The target was a MazG-like family protein from Actinomycetes.

Target sequence: MKNTRSDWDMWADVAALVVWLNRTNPVDDHELTLRIAKISEEAGEAIAARIGMLGQNPRKGITHDTADLAGELCDVIVTAGVALTTLLGDANAARGFLAAKLGQIRDRAAQVQAQNADGWRPLAQSGGAA

Starting nanobody, numbered sequentially along the chain: QVKLEESGGGLVQAGGSLRLSCAASERTESIAYWAWFRQAPGAEREFVAVILRVLGFTYYADSVKGRFTISRDNAKVTVYLQMNNLKREDTAVYFCAVGKRIFGFINESYADYWGQGTQVTVSS

Backbone model:
Amino acid sequence: MKNTRSDWDMWADVAALVVWLNRTNPVDDHELTLRIAKISEEAGEAIAARIGMLGQNPRKGITHDTADLAGELCDVIVTAGVALTTLLGDANAARGFLAAKLGQIRDRAAQVQAQNADGWRPLAQSGGAA
Amino acid sequence: QVKLEESGGGLVQAGGSLRLSCAASERTESIAYWAWFRQAPGAEREFVAVILRVLGFTYYADSVKGRFTISRDNAKVTVYLQMNNLKREDTAVYFCAVGKRIFGFINESYADYWGQGTQVTVSS
């Protein structure tokens, strides 16, 4: 039995976020730069959550859990989607571009796996065995 | 100083095919994308298709998807638009455009260089 939501992807929701952002922040080179910078902010929050899970600051102890880290990783994904949509001007174009890039990554990974099954290692991946 | 020359336009019956060409006058190293736009009488210019230098990524307007194919021949510095199953709605002046950055390639205002346009007329 097929799910009614089994084919969901993020891009309609990202499109809506970009439309919302554009209402108060007209797109230009400066705004594109700020949307790219937001990715770094969210990546910083992800590492802060990880530090909080481990209790690396002895004055604070454990302050974060897995849900906090997962949330910040989702924010990294969403902000990158917003930036890509802003760059290309359309969420469907962003979806297509990401799909093409993932295809390139999968083809490279499949080639490396086949090469490793033949008993050799790619120079770019490792100069020695573990 | 990139100069673009379109060719291949003309009159064609509905259901027919045309191939447009756009030849660039000089080096394409600084060009990030090659695109086709079109303008029907009394309408705004609209995006048709793009091919990006990166990945060779192509993207199409919904109205032409599956019927039009954009391609590049790097040896001749030429971009093509193969138009199949043409409809009366495809009647327009077709413009070749290039941009130095892929920023907003769907939006005509970000293209850096334009061709003069070539007329495509689809009769019923």

All structures and effects on binding described here were computed, and none has been tested by experiment.

## Mutant 1: Y33M

Tyr33, in CDR1 of the binder, had no steady contact with the target. With Y33M, the binder was predicted to hold the target about as firmly as the reference, the best design so far and at this point the starting one. Met33 made no contact either. Elsewhere, the binder's Ile102 lost its packing against target Leu87, and its Phe103 lost that against target Asp28, at no evident cost. Tyr33 was retained.

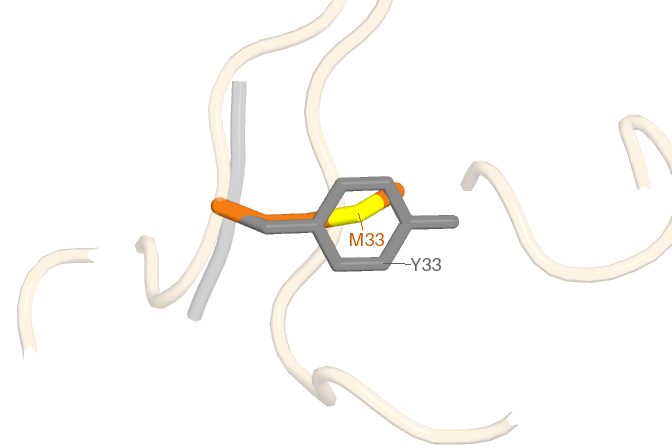
Y33M, with no target residue near enough to draw; close-ups show the old side chain in gray, the new one in orange and target residues in blue. Only one of the repeated predictions is pictured each time, with dashes for its possible hydrogen bonds; a bond that most other predictions lack is treated as absent in the text.

## Mutant 2: Y59N

Tyr59, in CDR2, hydrogen-bonded to target Asp90 and packed against target Asn92 and Ala93. The predicted affinity of Y59N came out far behind that of the reference. The mutant could not be placed on the target with confidence, so its contacts were unknown. Asparagine can form hydrogen bonds, but it is much shorter than tyrosine and probably could not replace the broad packing surface of the ring. Tyr59 was kept.

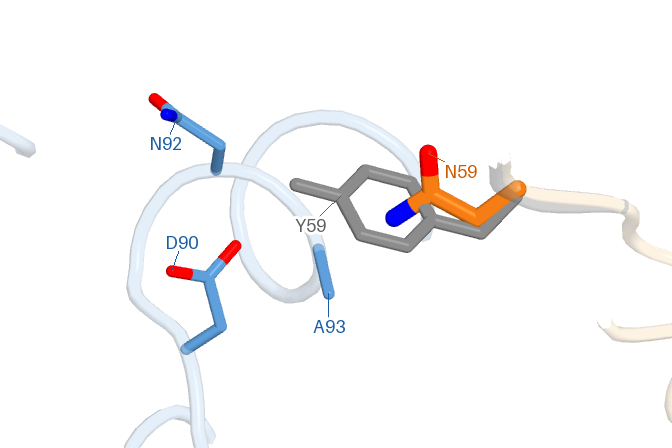
Y59N laid onto the earlier design's pose, with target Asp90, Asn92 and Ala93.

## Mutant 3: F57Y

Phe57, also in CDR2, lay against Gly96 and Phe97 of a target helix. F57Y gave a looser predicted binder than the reference, with no reliable binding pose. The mutation added only a hydroxyl group. Glycine leaves a flat patch on a helix where a ring can approach closely, and the hydroxyl may have crowded this fit or been buried without a partner. The mutation was discarded.

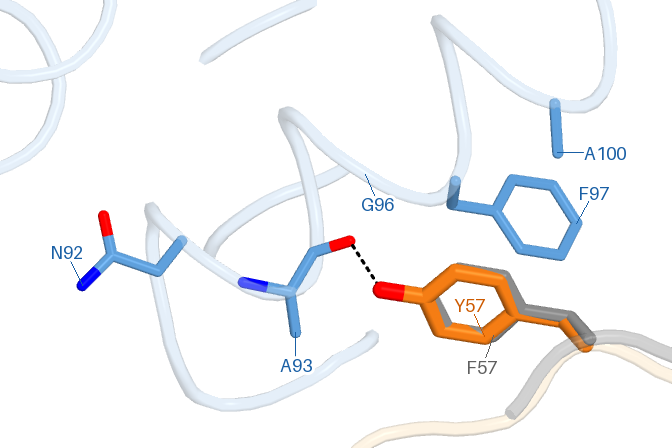
F57Y beside target Asn92, Ala93, Gly96, Phe97 and Ala100.

## Mutant 4: L55F

Leu55 of CDR2 packed farther along the same helix, against target Phe97, Ala100, Lys101 and Gln104. In the models, L55F was a heavy loss for binding, and the position of the mutant on the target was uncertain. Both side chains are hydrophobic, so shape was the likely problem: a large, flat ring may not have fitted where the branched tip of leucine did. Leu55 stayed.

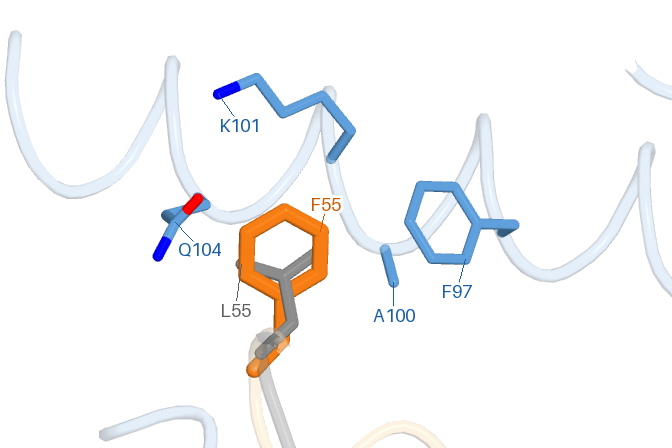
L55F with target Phe97, Ala100, Lys101 and Gln104.

## Mutant 5: F105I

Phe105, in CDR3, packed against target Leu88 at the end of a helix. With F105I, the binder was predicted to hold the target more firmly than the reference. Ile105 kept this packing and added a backbone-to-backbone hydrogen bond with Leu88, while the binder's Ile102 lost contact with target Leu87. Isoleucine branches next to the backbone and favors an extended chain, which may have aligned the loop for the new bond. This mutant became the reference.

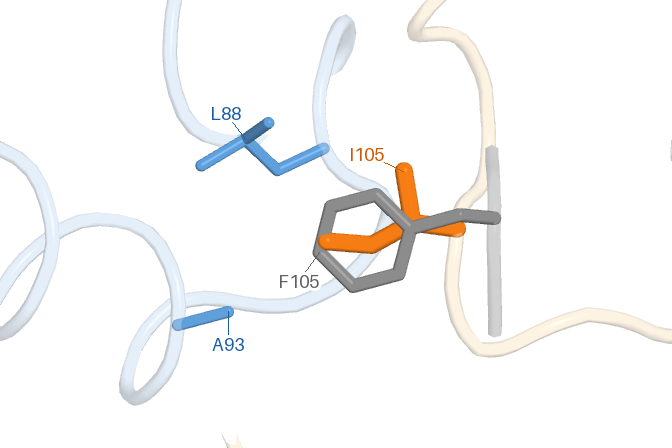
F105I next to target Leu88 and Ala93.

## Mutant 6: G56D

Gly56 sat between Leu55 and Phe57 in CDR2 but had no steady contact of its own. The computed affinity of G56D came out ahead of the reference. Asp56 made no steady contact either, so the contacts did not explain the gain. Aspartate suits many turns and may have steadied the loop, or its charge may have acted at a distance. G56D was carried forward together with F105I.

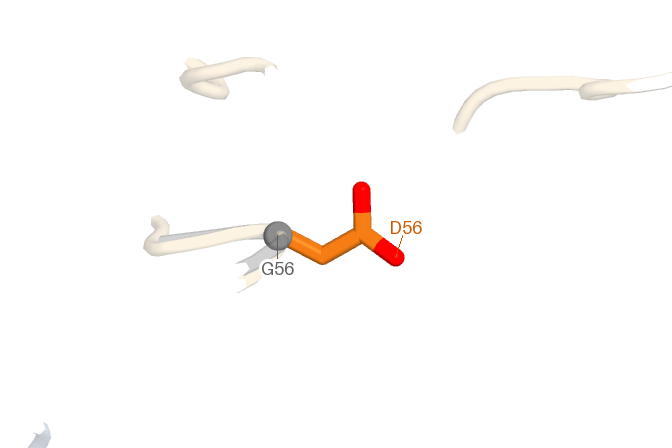
G56D, with no target residue close enough to be shown.

## Mutant 7: S109K

Ser109, late in CDR3, did not engage the target. S109K was predicted to be about as tight a binder as the reference. Lys109 found no target partner, and its added length and positive charge were probably accommodated by solvent. The reference was unchanged.

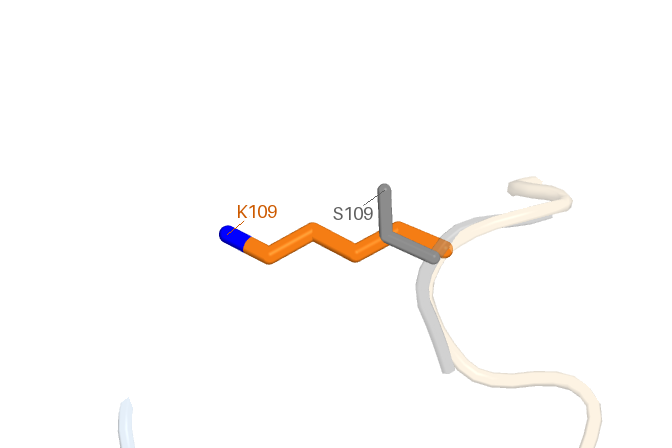
S109K, with no target residue within drawing range.

## Mutant 8: G104L

The backbone of Gly104, in CDR3, hydrogen-bonded to the backbone of target Leu87. G104L was judged neutral for predicted binding. Leu104 preserved the bond and packed against target Val27, and the binder's Phe57 gained contact with target Ala93. There was apparently room for a hydrophobic side chain here, but the extra packing brought no clear benefit, and the mutant was not adopted.

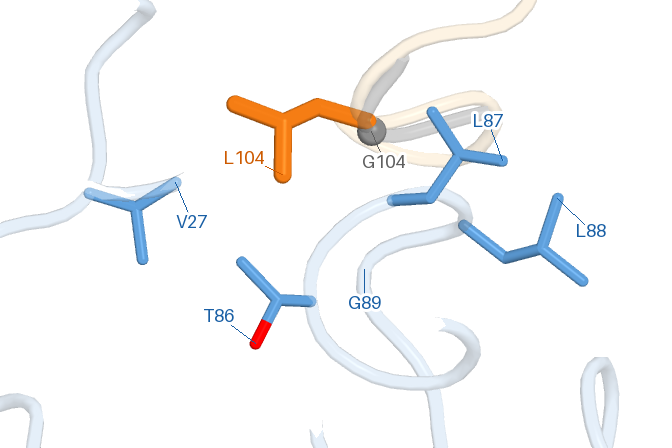
G104L among target Val27, Thr86, Leu87, Leu88 and Gly89.

## Mutant 9: I106L

Ile106, in CDR3, rested against Asp90 in a target loop. With I106L, the modeled binder held the target just about as firmly as the reference. Leu106 packed against the same residue, suggesting that either isomer could supply this contact. The reference kept Ile106.

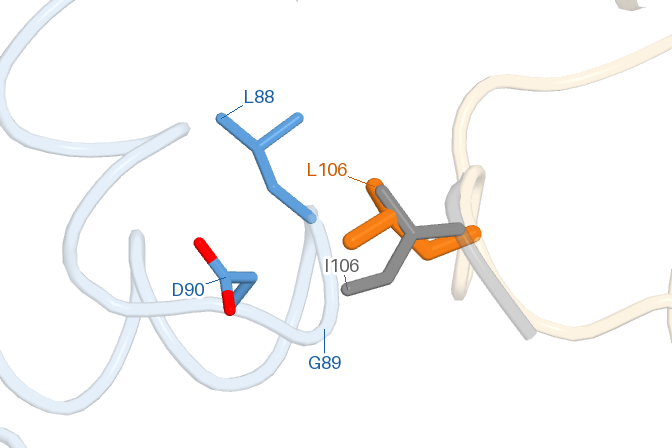
I106L alongside target Leu88, Gly89 and Asp90.

## Mutant 10: R53K

Arg53 had no steady target contact, although its CDR2 neighbors Leu52 and Val54 both packed against target Phe97. The predicted affinity of R53K came out even with the reference. Lys53 kept the positive charge and likewise made no lasting contact, so the exchange probably left the interface undisturbed. It was not carried forward.

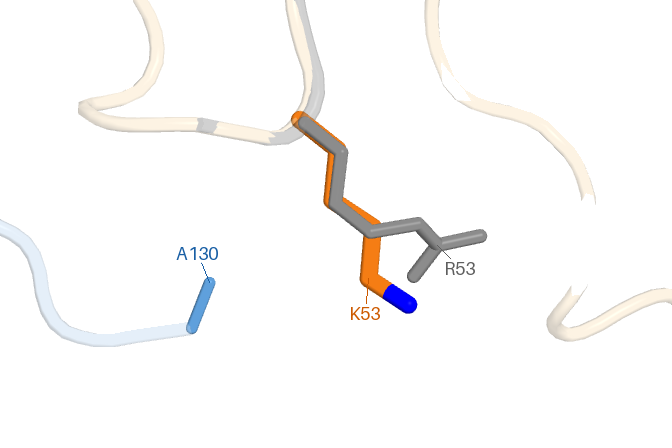
R53K with target Ala130.

## Mutant 11: E29D+R53K

Neither the binder's Glu29, in CDR1, nor its Arg53 was in steady contact with the target. E29D+R53K yielded a binder predicted to be about as tight as the reference. Both new residues also stayed off the target, and each preserved the original charge, which plausibly accounted for the lack of effect. Neither was retained.

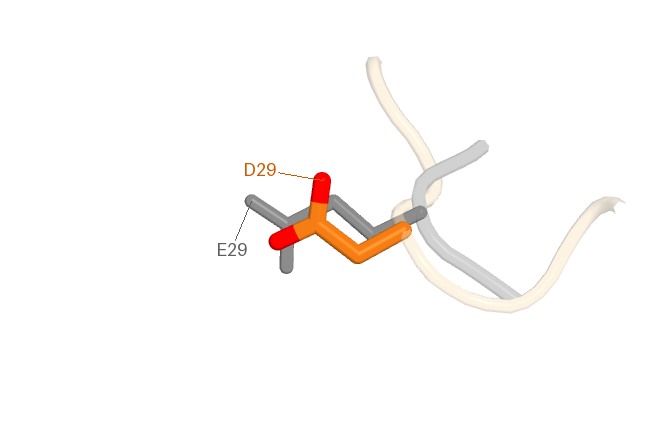
The E29D mutation, with no target residue near enough to appear.

## Mutant 12: G104L+I106L

In the reference, Gly104 made its backbone hydrogen bond with target Leu87, and Ile106 packed against target Asp90. G104L+I106L proved a gain for predicted binding. Leu104 kept the bond and reached target Val27, while Leu106 remained against Asp90.

Each leucine had made these same contacts in its single mutant, so the contacts did not explain why only the pair improved on the reference. Two small benefits may have added up, or the leucines flanking Ile105 may have settled the loop together. The double mutant became the reference.

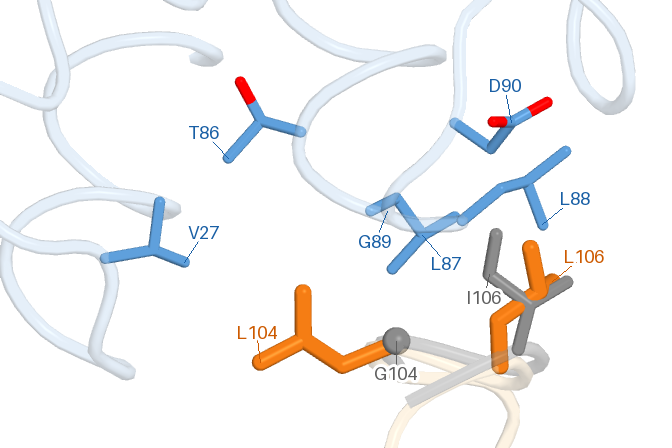
G104L+I106L with target Val27, Thr86, Leu87, Leu88, Gly89 and Asp90.

## Mutant 13: V54Y+Y59F

In CDR2, Val54 packed against target Phe97, while Tyr59 hydrogen-bonded to target Asp90 and packed against Asp90, Asn92 and Ala93. With V54Y+Y59F, the binder was expected to hold the target about as firmly as the reference. Tyr54 stayed on Phe97 and formed a hydrogen bond to target Lys101, although the binder's Leu55 lost contact with Phe97. Phe59 kept the packing of the tyrosine but, having no hydroxyl, gave up its hydrogen bond.

Set beside Y59N, this suggested that the ring at position 59 mattered more than the hydroxyl. However, neither mutation was tried alone, and a gain at one site could have masked a loss at the other. The pair was not adopted.

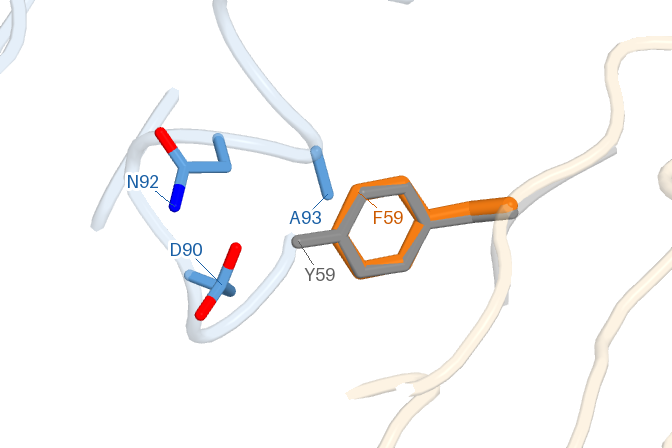
The Y59F mutation with target Asp90, Asn92 and Ala93.

## Mutant 14: R53K

Arg53 still had no steady contact in the reference that now carried Leu104 and Leu106. In this background, the computed affinity of R53K again came out level. Lys53 did not engage the target, consistent with the two basic residues being interchangeable here. Arg53 remained.

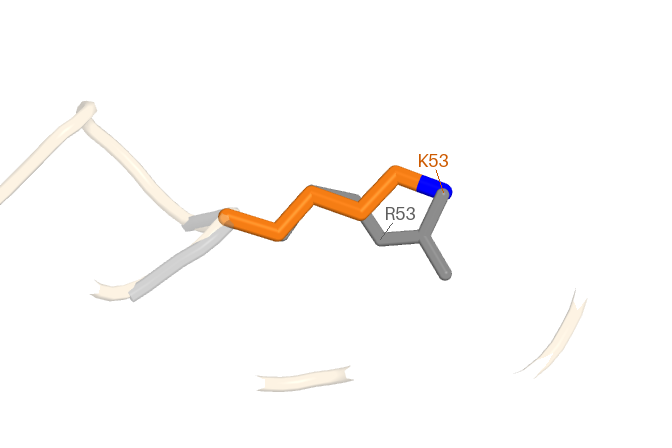
R53K, with no target residue close enough to draw.

## Mutant 15: E29D

The binder's Glu29 likewise lay outside the interface. On its own, E29D gave a predicted binder about as tight as the reference. The shorter aspartate made no steady contact and carried the same charge, so the target probably met much the same surface. The mutation was set aside.

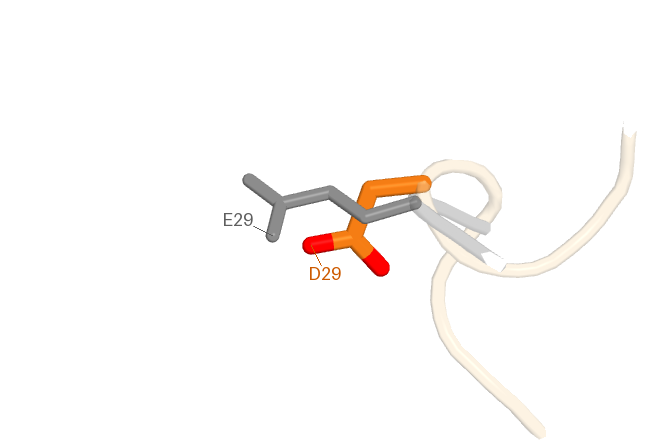
E29D, with no target residue in drawing range.

## Mutant 16: N107D

Asn107 followed the contacting stretch of CDR3 without itself holding on to the target. N107D was neutral for binding in the models. Asp107 formed no steady contact, and its new negative charge appeared to be neither rewarded nor penalized. Asn107 was kept.

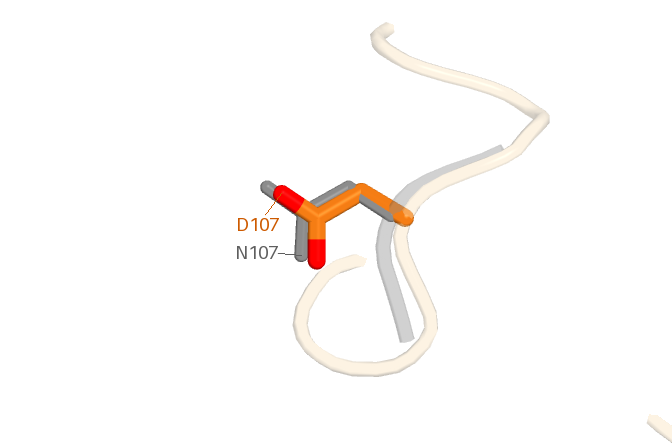
N107D, with no target residue near enough to be shown.

## The resulting design

The best design was mutant 12, which carried G56D+G104L+F105I+I106L relative to the start. It was predicted to bind far better than the starting nanobody, although its modeled interface was only moderately certain.

Final sequence: QVKLEESGGGLVQAGGSLRLSCAASERTESIAYWAWFRQAPGAEREFVAVILRVLDFTYYADSVKGRFTISRDNAKVTVYLQMNNLKREDTAVYFCAVGKRIFLILNESYADYWGQGTQVTVSS

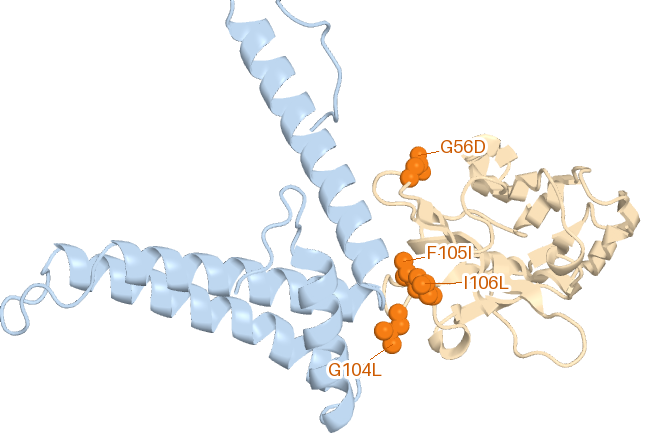
The whole final complex, with the target in pale blue, the binder in pale orange and the side chains that differ from the start as orange spheres.

## What the target wants from a binder

The predictions favored a largely hydrophobic CDR2 laid along the target helix from Asn92 to Gln104. The binder's Leu52, Val54, Leu55 and Phe57 gathered around target Phe97, and its Tyr59 covered target Asp90, Asn92 and Ala93. The preferred side chains were leucine at 55, phenylalanine at 57 and an aromatic ring at 59. Aspartate was favored over glycine at 56, despite making no steady contact.

In CDR3, the predictions favored leucine, isoleucine and leucine at positions 104 to 106, with the two leucines helping clearly only as a pair. This stretch formed backbone hydrogen bonds with target Leu87 and Leu88 and packed against target Val27, Leu88 and Asp90. Nearby, the binder's Phe103 packed against target Val27, Asp28, Leu32 and Leu87, and its Arg101 formed a salt bridge with target Asp29. These contacts suggested a need for a large hydrophobic residue at 103 and a positive charge at 101, though neither position was varied.

The changes to avoid, according to the models, were a bulky ring at binder position 55, an added hydroxyl at 57 and a short polar residue at 59. The substitutions tried at the noncontacting binder positions 29, 33, 53, 107 and 109 made little difference to predicted binding.